# A nanobody at the glutamate of a DUF6979 helix

A glutamate sits on a helix of this target, its acidic side chain surrounded by leucine, isoleucine, valine and alanine. The target is a DUF6979 family protein from Erwiniaceae, possibly just one domain of it, and the binder is a nanobody. Every verdict on binding below comes from a computed interface, so neither structures nor outcomes are measured.

Target: MHKYSKAALITVEACASNLHLNLDDEWDKAIKTLGVSDKSCPKLAFKGLCSEGMVKGINPDRCLFKRESKNKNYAVKAANLLLTGHEADAKTLWGNVIHEKKAHNGQMFIVINLYNAGLLQKSNKSAE

Starting nanobody: QVQLVESGGGLVQAGGSLRLSCAASGRTSSIKAMGWFRQAPGKEREFVAAINLMIERTYYADSVKGRFTISRDNAKNTVYLQMNSLKPEDTAVYYCAAKEGPIFTSSAEKYDYWGQGTQVTVSS

This is the structural model for those sequences.
């Protein structure tokens, strides 16, 4: 499994099981345990999904970082494609959300692995 | 569409050890977590141990921590329960359970698939 995707799954498991844990701290602990550097592309894809309420077990209010990012937008678009039945591999999914020549840097692996884990849901942020 | 088969139960003296196995077959790609529950006569089914198959994180009931270990086969979809320092209170039918969601729960009602159970009897 892609290590940053595993970090996302570890972070969701911890935070869904204990509502007092900080999402950012658990992400940082997970990447350290997996021996990987803190890369912004997969991190912002993951946190972007969480901040939109698209990750089961994670309340968007737990997301302290509210900064707009392209990686959040890519992740949200890809998650919505998967949730409406447009299943694809990472390369195809990246092509559907990127409109210029730009290298994929793990964002779609985050989305795909959360989807395959049954952890993606439609955004519920605006319904509250 | 998923079948679970337990094995390894039996009669053992207090202080002894047993290893339970649970083999999953069928559409096993949908299974994200597996665990063990137990039921003594006249009691409700209680949580024993669980493993998140995606990240291999493990969970234990307080009554078995330090004595029981859940693990999985690298070949996939088989989990084990190593039971050490067994007590008469551990006497029960042990059930393997599986669910399609990975997030831990000790609530039996949240598990989608169940085995038929294997008897563990611990004599004093």
């Amino acid at each position: 499994m892609h290590k940053y995707s595993k970090a996302a799954l570890i972070t969701v498991e911890a935070c869904a099981s204990n509502l007092h844990l900080n999402l950012d701290d658990e992400w940082d602990k997970a990447i350290k345990t997996l021996g990987v550097s803190d890369k912004s592309c997969p991190k912002l894809a993951f946190k972007g999904l969480c901040s939109e309420g698209m990750v089961k077990g994670i309340n968007p209010d737990r997301c302290l970082f509210k900064r707009e990012s392209k990686n959040k937008n890519y992740a949200v678009k890809a998650a919505n494609l998967l949730l409406t039945g447009h299943e694809a591999d990472a390369k195809t999914l990246w092509g559907n959300v990127i409109h210029e020549k730009k290298a994929h840097n793990g964002q779609m692996f985050i989305v795909i692995n959360l989807y395959n884990a049954g952890l993606l849901q439609k955004s519920n942020k605006s319904a509250e | 569409q998923v079948q679970l088969v337990e094995s390894g139960g039996g009669l053992v003296q207090a202080g002894g050890s047993l290893r339970l196995s649970c083999a999953a077959s069928g559409r096993t790609s949908s299974i994200k977590a597996m665990g063990w529950f137990r039921q003594a006569p006249g009691k409700e089914r209680e949580f024993v141990a669980a493993i998140n198959l995606m990240i291999e994180r493990t969970y234990y009931a307080d009554s078995v921590k330090g004595r029981f270990t859940i693990s999985r086969d690298n070949a996939k979809n088989t989990v084990y329960l190593q039971m050490n320092s067994l007590k008469p209170e551990d006497t029960a039918v042990y059930y393997c359970a599986a669910k399609e969601g990975p997030i831990f729960t000790s609530s039996a009602e949240k598990y989608d698939y169940w085995g038929q159970g294997t008897q563990v009897t611990v004599s004093s």

Numbering runs sequentially along each chain rather than following an antibody scheme. The glutamate is the target's E13, in a helical stretch with K6, L9, I10, V12 and A16. Nearby are the helical A117 and the loop residues M1, K56 and L119.

The nanobody meets this site with all three binding loops. In CDR1, K32 rests against A117. In CDR2, M54 and I55 cover the area around L9, while N52 and Y59 hydrogen-bond to E13. In CDR3, P102 lies against A117 and L119, and I103 against A16 and L119. A script picks the mutations, always in the nanobody, and each mutant is built from and compared with the best design so far.

## The nonpolar surface from L9 to L119

With Y59→R/P102→N/I103→F, predicted affinity decreases. The tyrosine's hydrogen bond to the target's E13 is removed, a polar amide replaces the proline beside A117 and L119, and a ring replaces the isoleucine beside A16. The model cannot place this mutant reliably, so there are no new contacts to read and no way to apportion blame.

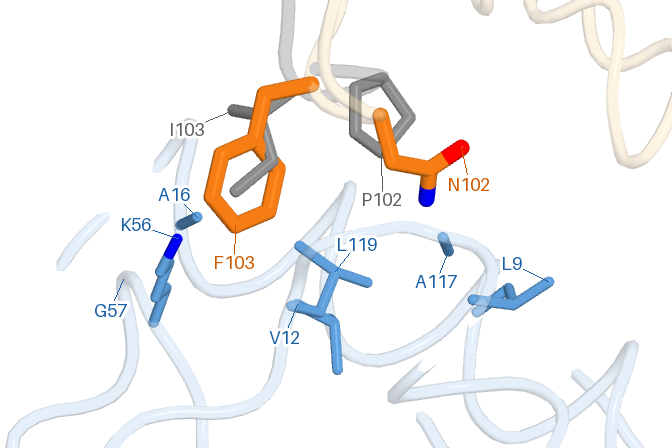
I103→F and P102→N near the target's L9, A16, A117 and L119, with old side chains in gray, new ones in orange and target residues in blue. Each close-up shows one of several predicted models, with close polar atoms joined by dashes; a bond that most other predictions lack is treated as absent in the text.

M54→L gives a better predicted binder and becomes the best design so far. Methionine touches the target's M1, L9 and A117, while leucine keeps L9 and A117. The nanobody's N52 also loses its hydrogen bond to E13, so the contacts alone do not explain the gain. Perhaps a shorter, less flexible hydrophobic side chain fits this patch more neatly.

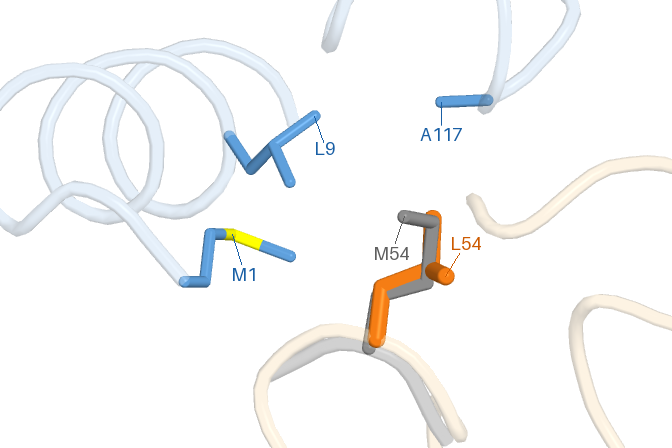
M54→L beside the target's M1, L9 and A117.

Predicted binding is reduced by P102→L, and the proline stays. Leucine keeps the proline's contact with the target's L119 and adds L9, while the nanobody's R57 gains a salt bridge to E13. But L54 comes away from L9 and A117, and I55 from K6. This leucine seems to win its contact at the expense of CDR2, a reminder to look beyond the mutated residue.

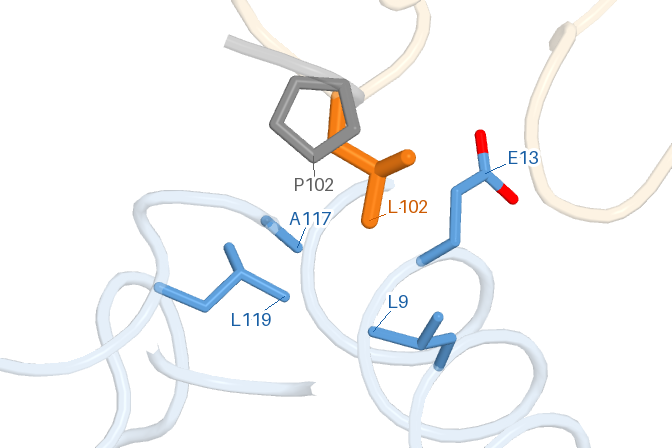
P102→L with the target's L9, E13, A117 and L119.

I103→F on its own makes the nanobody far less likely to bind, by the model, and is set aside. Isoleucine lies against the target's A16 and L119, whereas the phenylalanine mutant has no trustworthy placement. The loop, as it stands here, may be unable to seat the larger ring.

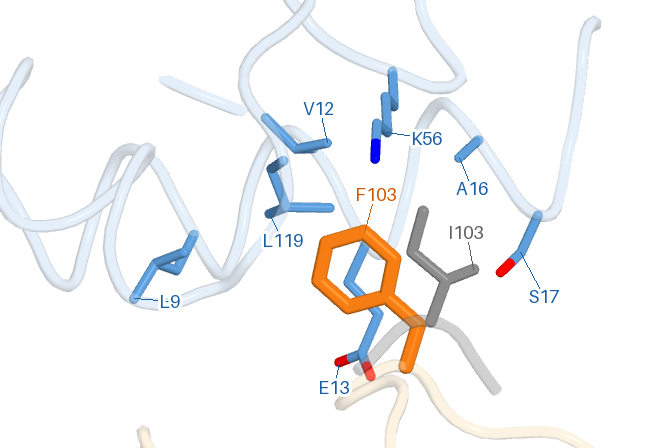
I103→F near the target's V12, A16, K56 and L119.

## The helix face and its surroundings

I55→F yields a much poorer predicted binder, so isoleucine remains. In the best design so far, I55 nestles among the target's K6, L9, I10 and E13, spanning successive turns of the helix. With phenylalanine, the docking becomes uncertain. Both residues are hydrophobic, which suggests that shape matters here and that the compact, branched isoleucine suits the helix surface.

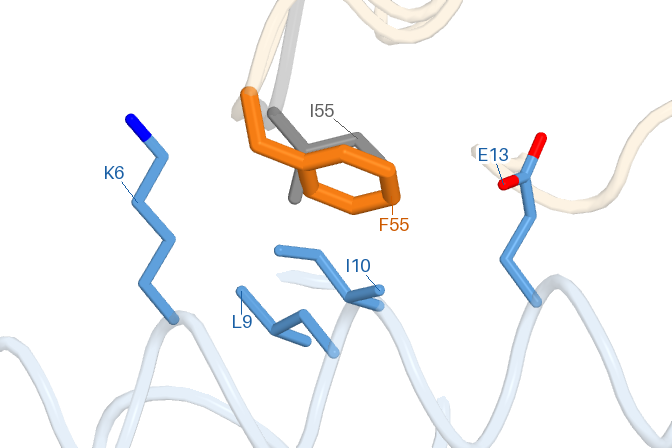
I55→F against the target's K6, L9, I10 and E13.

For I55→Y/R57→L/I103→L, predicted affinity decreases steeply and nothing is kept. The mutant changes the isoleucine on the helix, an arginine that only grazes the target's I10 and A14, and the isoleucine at A16 and L119. No dependable complex emerges. Another ring at position 55 is a plausible suspect, though the other mutations could contribute.

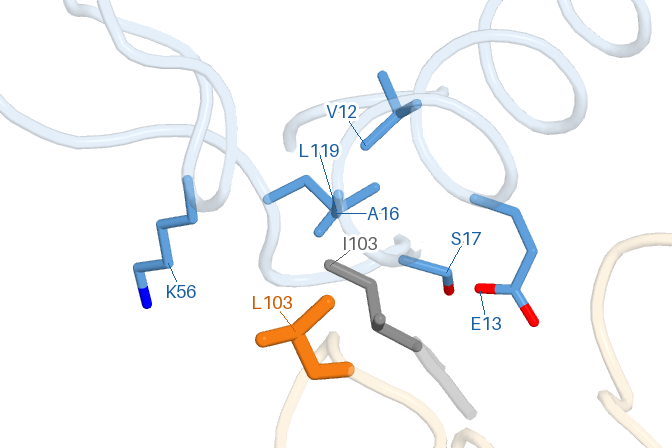
I103→L, laid onto the earlier design's pose, near the target's V12, A16 and L119.

S107→R leaves predicted binding essentially unchanged, and the serine is retained. Neither residue makes a lasting contact with the target. A long, charged side chain probably matters little at this CDR3 position because it has no partner.

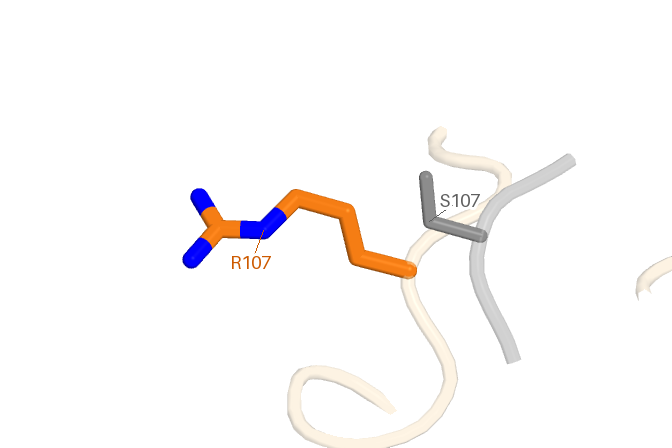
S107→R, with no target residue near enough to be drawn.

Under I55→L/Y59→F/E100→D, predicted binding is greatly reduced, and the mutant is dropped. L55 still touches the target's K6, L9 and I10 but no longer E13. F59 stays against E13 without a hydroxyl to bond to it, and D100 only brushes A117, as the glutamate did. Elsewhere, L54 leaves L9, and the backbone of the nanobody's F104 loses a hydrogen bond to E13.

The nanobody's N52 gains a hydrogen bond to E13 and R57 gains a salt bridge, yet these evidently do not compensate. Mutations that look conservative can together rearrange an interface.

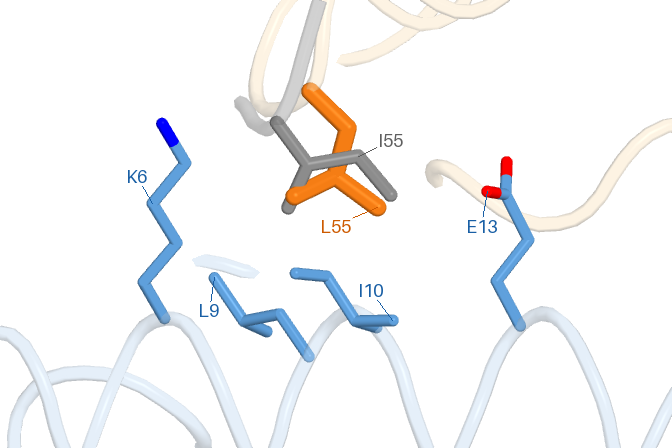
I55→L beside the target's K6, L9, I10 and E13.

L54→A/I55→L/R57→G is far less likely to bind, by the model, and goes no further. Alanine shortens the side chain that meets the target's L9 and A117, leucine moves the branch point of the one on the helix, and glycine loosens the backbone. The model finds no convincing arrangement. Lost hydrophobic coverage is a reasonable guess, but no mutation is isolated.

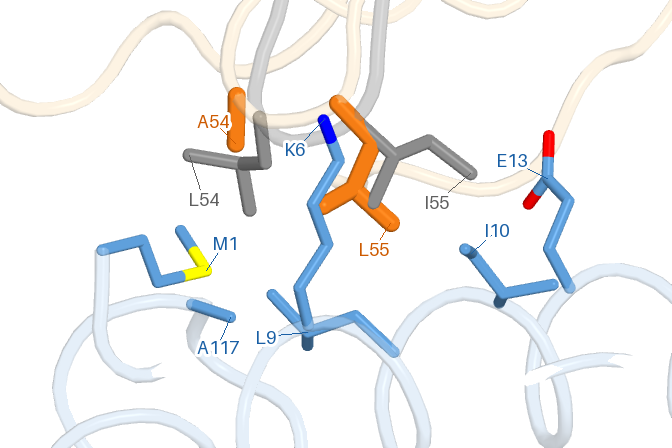
I55→L and L54→A, laid onto the earlier design's pose, near the target's K6, L9, I10 and A117.

## The polar neighbours of E13

N52→D causes a large decrease in predicted affinity, so asparagine stays. In the best design so far, N52 makes only a glancing contact with the target's E13, and with aspartate the complex is no longer well defined. The two side chains are almost the same size, so repulsion between neighbouring negative charges is the likely cause. A residue that contributes little can still be sensitive to mutation.

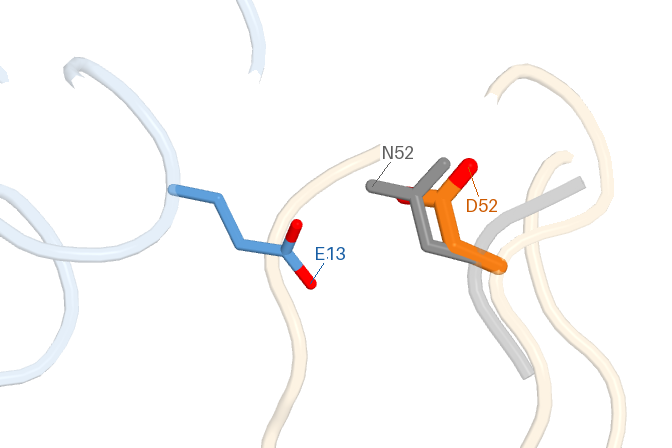
N52→D next to the target's E13.

With Y59→N, predicted binding is about the same, and the design keeps its tyrosine. Y59 leans on the target's E13 and hydrogen-bonds to it, while asparagine hardly reaches it. That bond therefore looks dispensable, at least when nothing else changes.

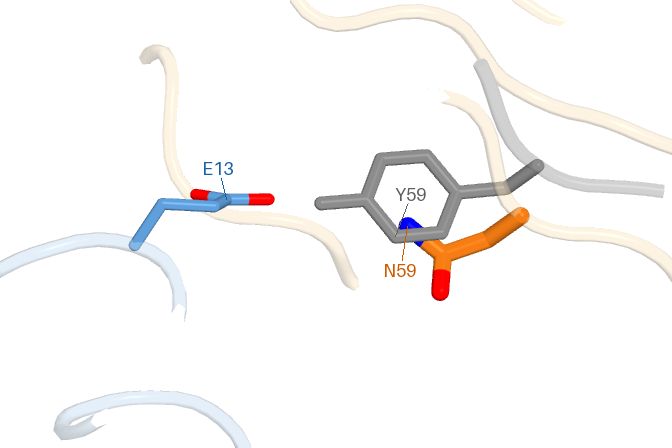
Y59→N next to the target's E13.

## The patch around A117

L54→G/I55→L/Y59→N produces a far poorer predicted binder and is discarded. It removes the side chain against the target's L9 and A117, reshapes the one on the helix and shortens the one at E13, leaving no credible docking. Since Y59→N alone makes little difference, suspicion falls on positions 54 and 55.

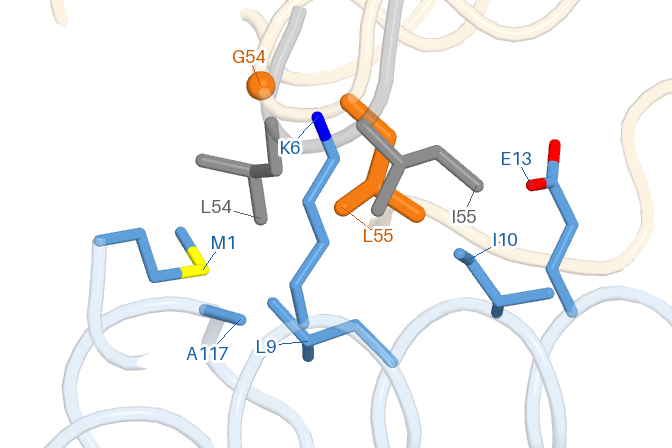
I55→L and L54→G near the target's K6, L9, I10 and A117.

L54→G alone sharply reduces predicted binding, and leucine is kept. Glycine has no side chain to offer the target's L9 and A117, and the model cannot settle on a placement. Taken with the methionine and leucine designs, this suggests that the patch needs a substantial hydrophobic side chain, though glycine's flexibility may also hurt.

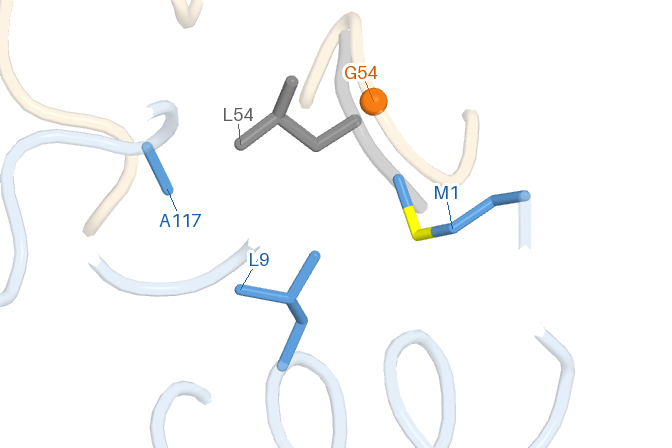
L54→G, laid onto the earlier design's pose, with the target's M1, L9 and A117.

After K32→V, the nanobody is much less likely to bind, by the model, so lysine remains. K32 rests against the target's A117, and the valine mutant cannot be positioned with confidence. The lysine forms no salt bridge with the target. Its long hydrocarbon stem may provide reach that valine lacks, or it may help to shape the binding loops.

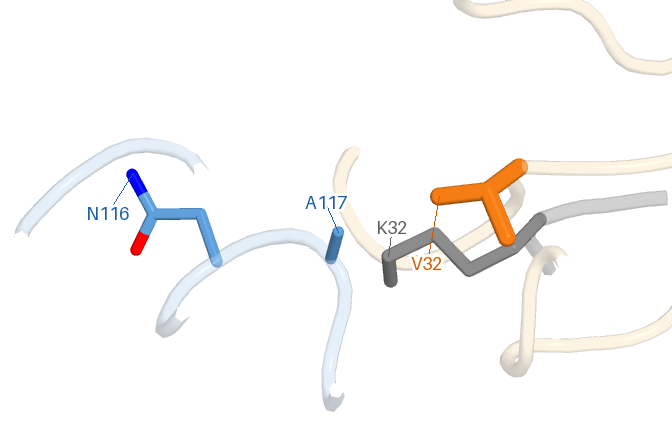
K32→V near the target's N116 and A117.

## CDR3 between A16 and L119

Predicted binding is improved by E100→A/G101→E/P102→F, which becomes the best design so far. A100 gives up the glutamate's faint contact with the target's A117, and position 101 has no persistent contact before or after. F102 keeps the proline's contact with L119 and extends to L9 and E13.

The ring is the obvious candidate, since its broad face links the helix to L119. Still, leucine here also reaches L9 and fares worse, and the other two mutations may alter the loop's shape. The credit belongs to the set.

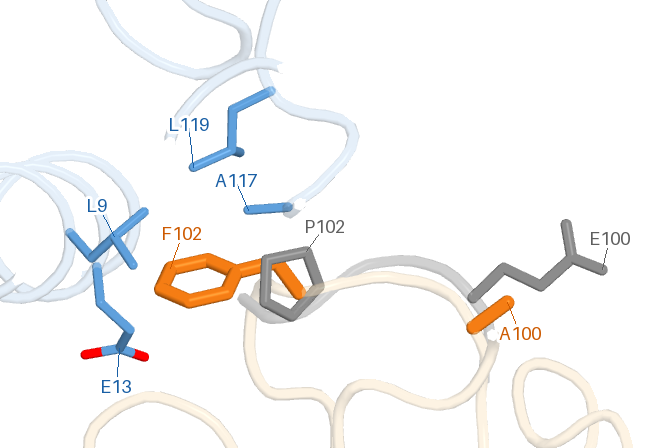
P102→F and E100→A with the target's L9, E13, A117 and L119.

I103→F, made in this new background, increases predicted affinity and is carried forward. Isoleucine now touches only the target's A16, whereas phenylalanine spreads across V12, A16, K56 and L119. The nanobody's E56 also gains a salt bridge to the target's K6, although Y59 no longer lies as closely against E13.

The same mutation was very damaging earlier, and only positions 100 to 102 differ between the two backgrounds. They presumably change how the loop presents position 103, letting the ring settle onto the target. A rejected mutation can deserve another try once its neighbours change.

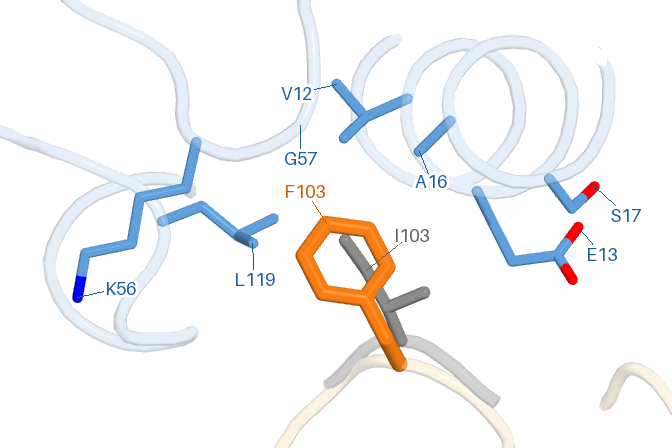
I103→F among the target's V12, A16, K56 and L119.

## The edge at K6

E56→D makes no appreciable difference to predicted binding, and glutamate is retained. Both acids form a salt bridge with the target's K6. The flexible lysine can probably adjust to either length.

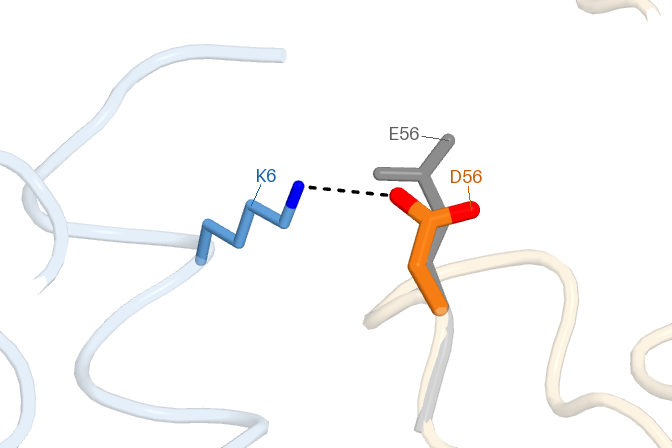
E56→D beside the target's K6.

## The whole interface

The best design overall carries M54→L/E100→A/G101→E/P102→F/I103→F. It is a far better predicted binder than the starting nanobody, and its interface is modelled with confidence.

Final nanobody: QVQLVESGGGLVQAGGSLRLSCAASGRTSSIKAMGWFRQAPGKEREFVAAINLLIERTYYADSVKGRFTISRDNAKNTVYLQMNSLKPEDTAVYYCAAKAEFFFTSSAEKYDYWGQGTQVTVSS

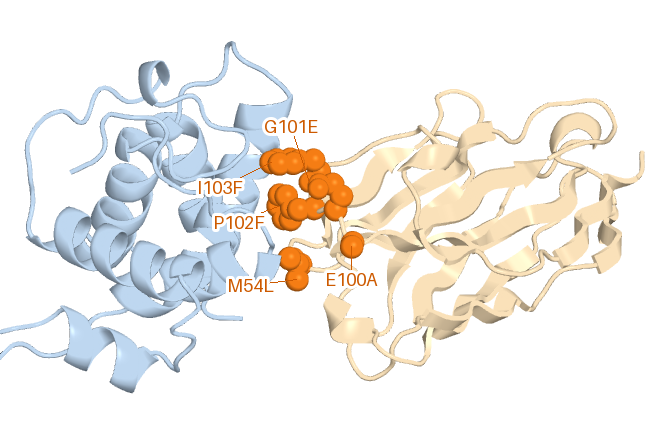
The whole final complex, with the target in pale blue, the nanobody in pale orange and the side chains that differ from the start as orange spheres.

The predictions favor hydrophobic coverage around the target's E13, supplied by both CDR2 and CDR3. Position 54 does best with leucine, which in the final design meets M1, L9 and A117. Position 55 favors isoleucine against L9, I10 and E13. Phenylalanines at 102 and 103 cover the surface from L9 to A16 and L119, but their benefit is seen only alongside A100 and E101, and that of F103 depends on the altered loop.

Around this core, the predictions favor keeping the nanobody's K32 against A117 and a neutral N52 near E13. In the final design, R57 forms a salt bridge with E13 and Y59 a hydrogen bond, though the tyrosine appears replaceable. Either acid at binder position 56 can pair with the target's K6.

The changes to avoid, by the same predictions, are stripping the side chain from position 54, putting a ring at 55, an acid at 52 or valine at 32, and adding polar contacts to E13 at the cost of the hydrophobic fit.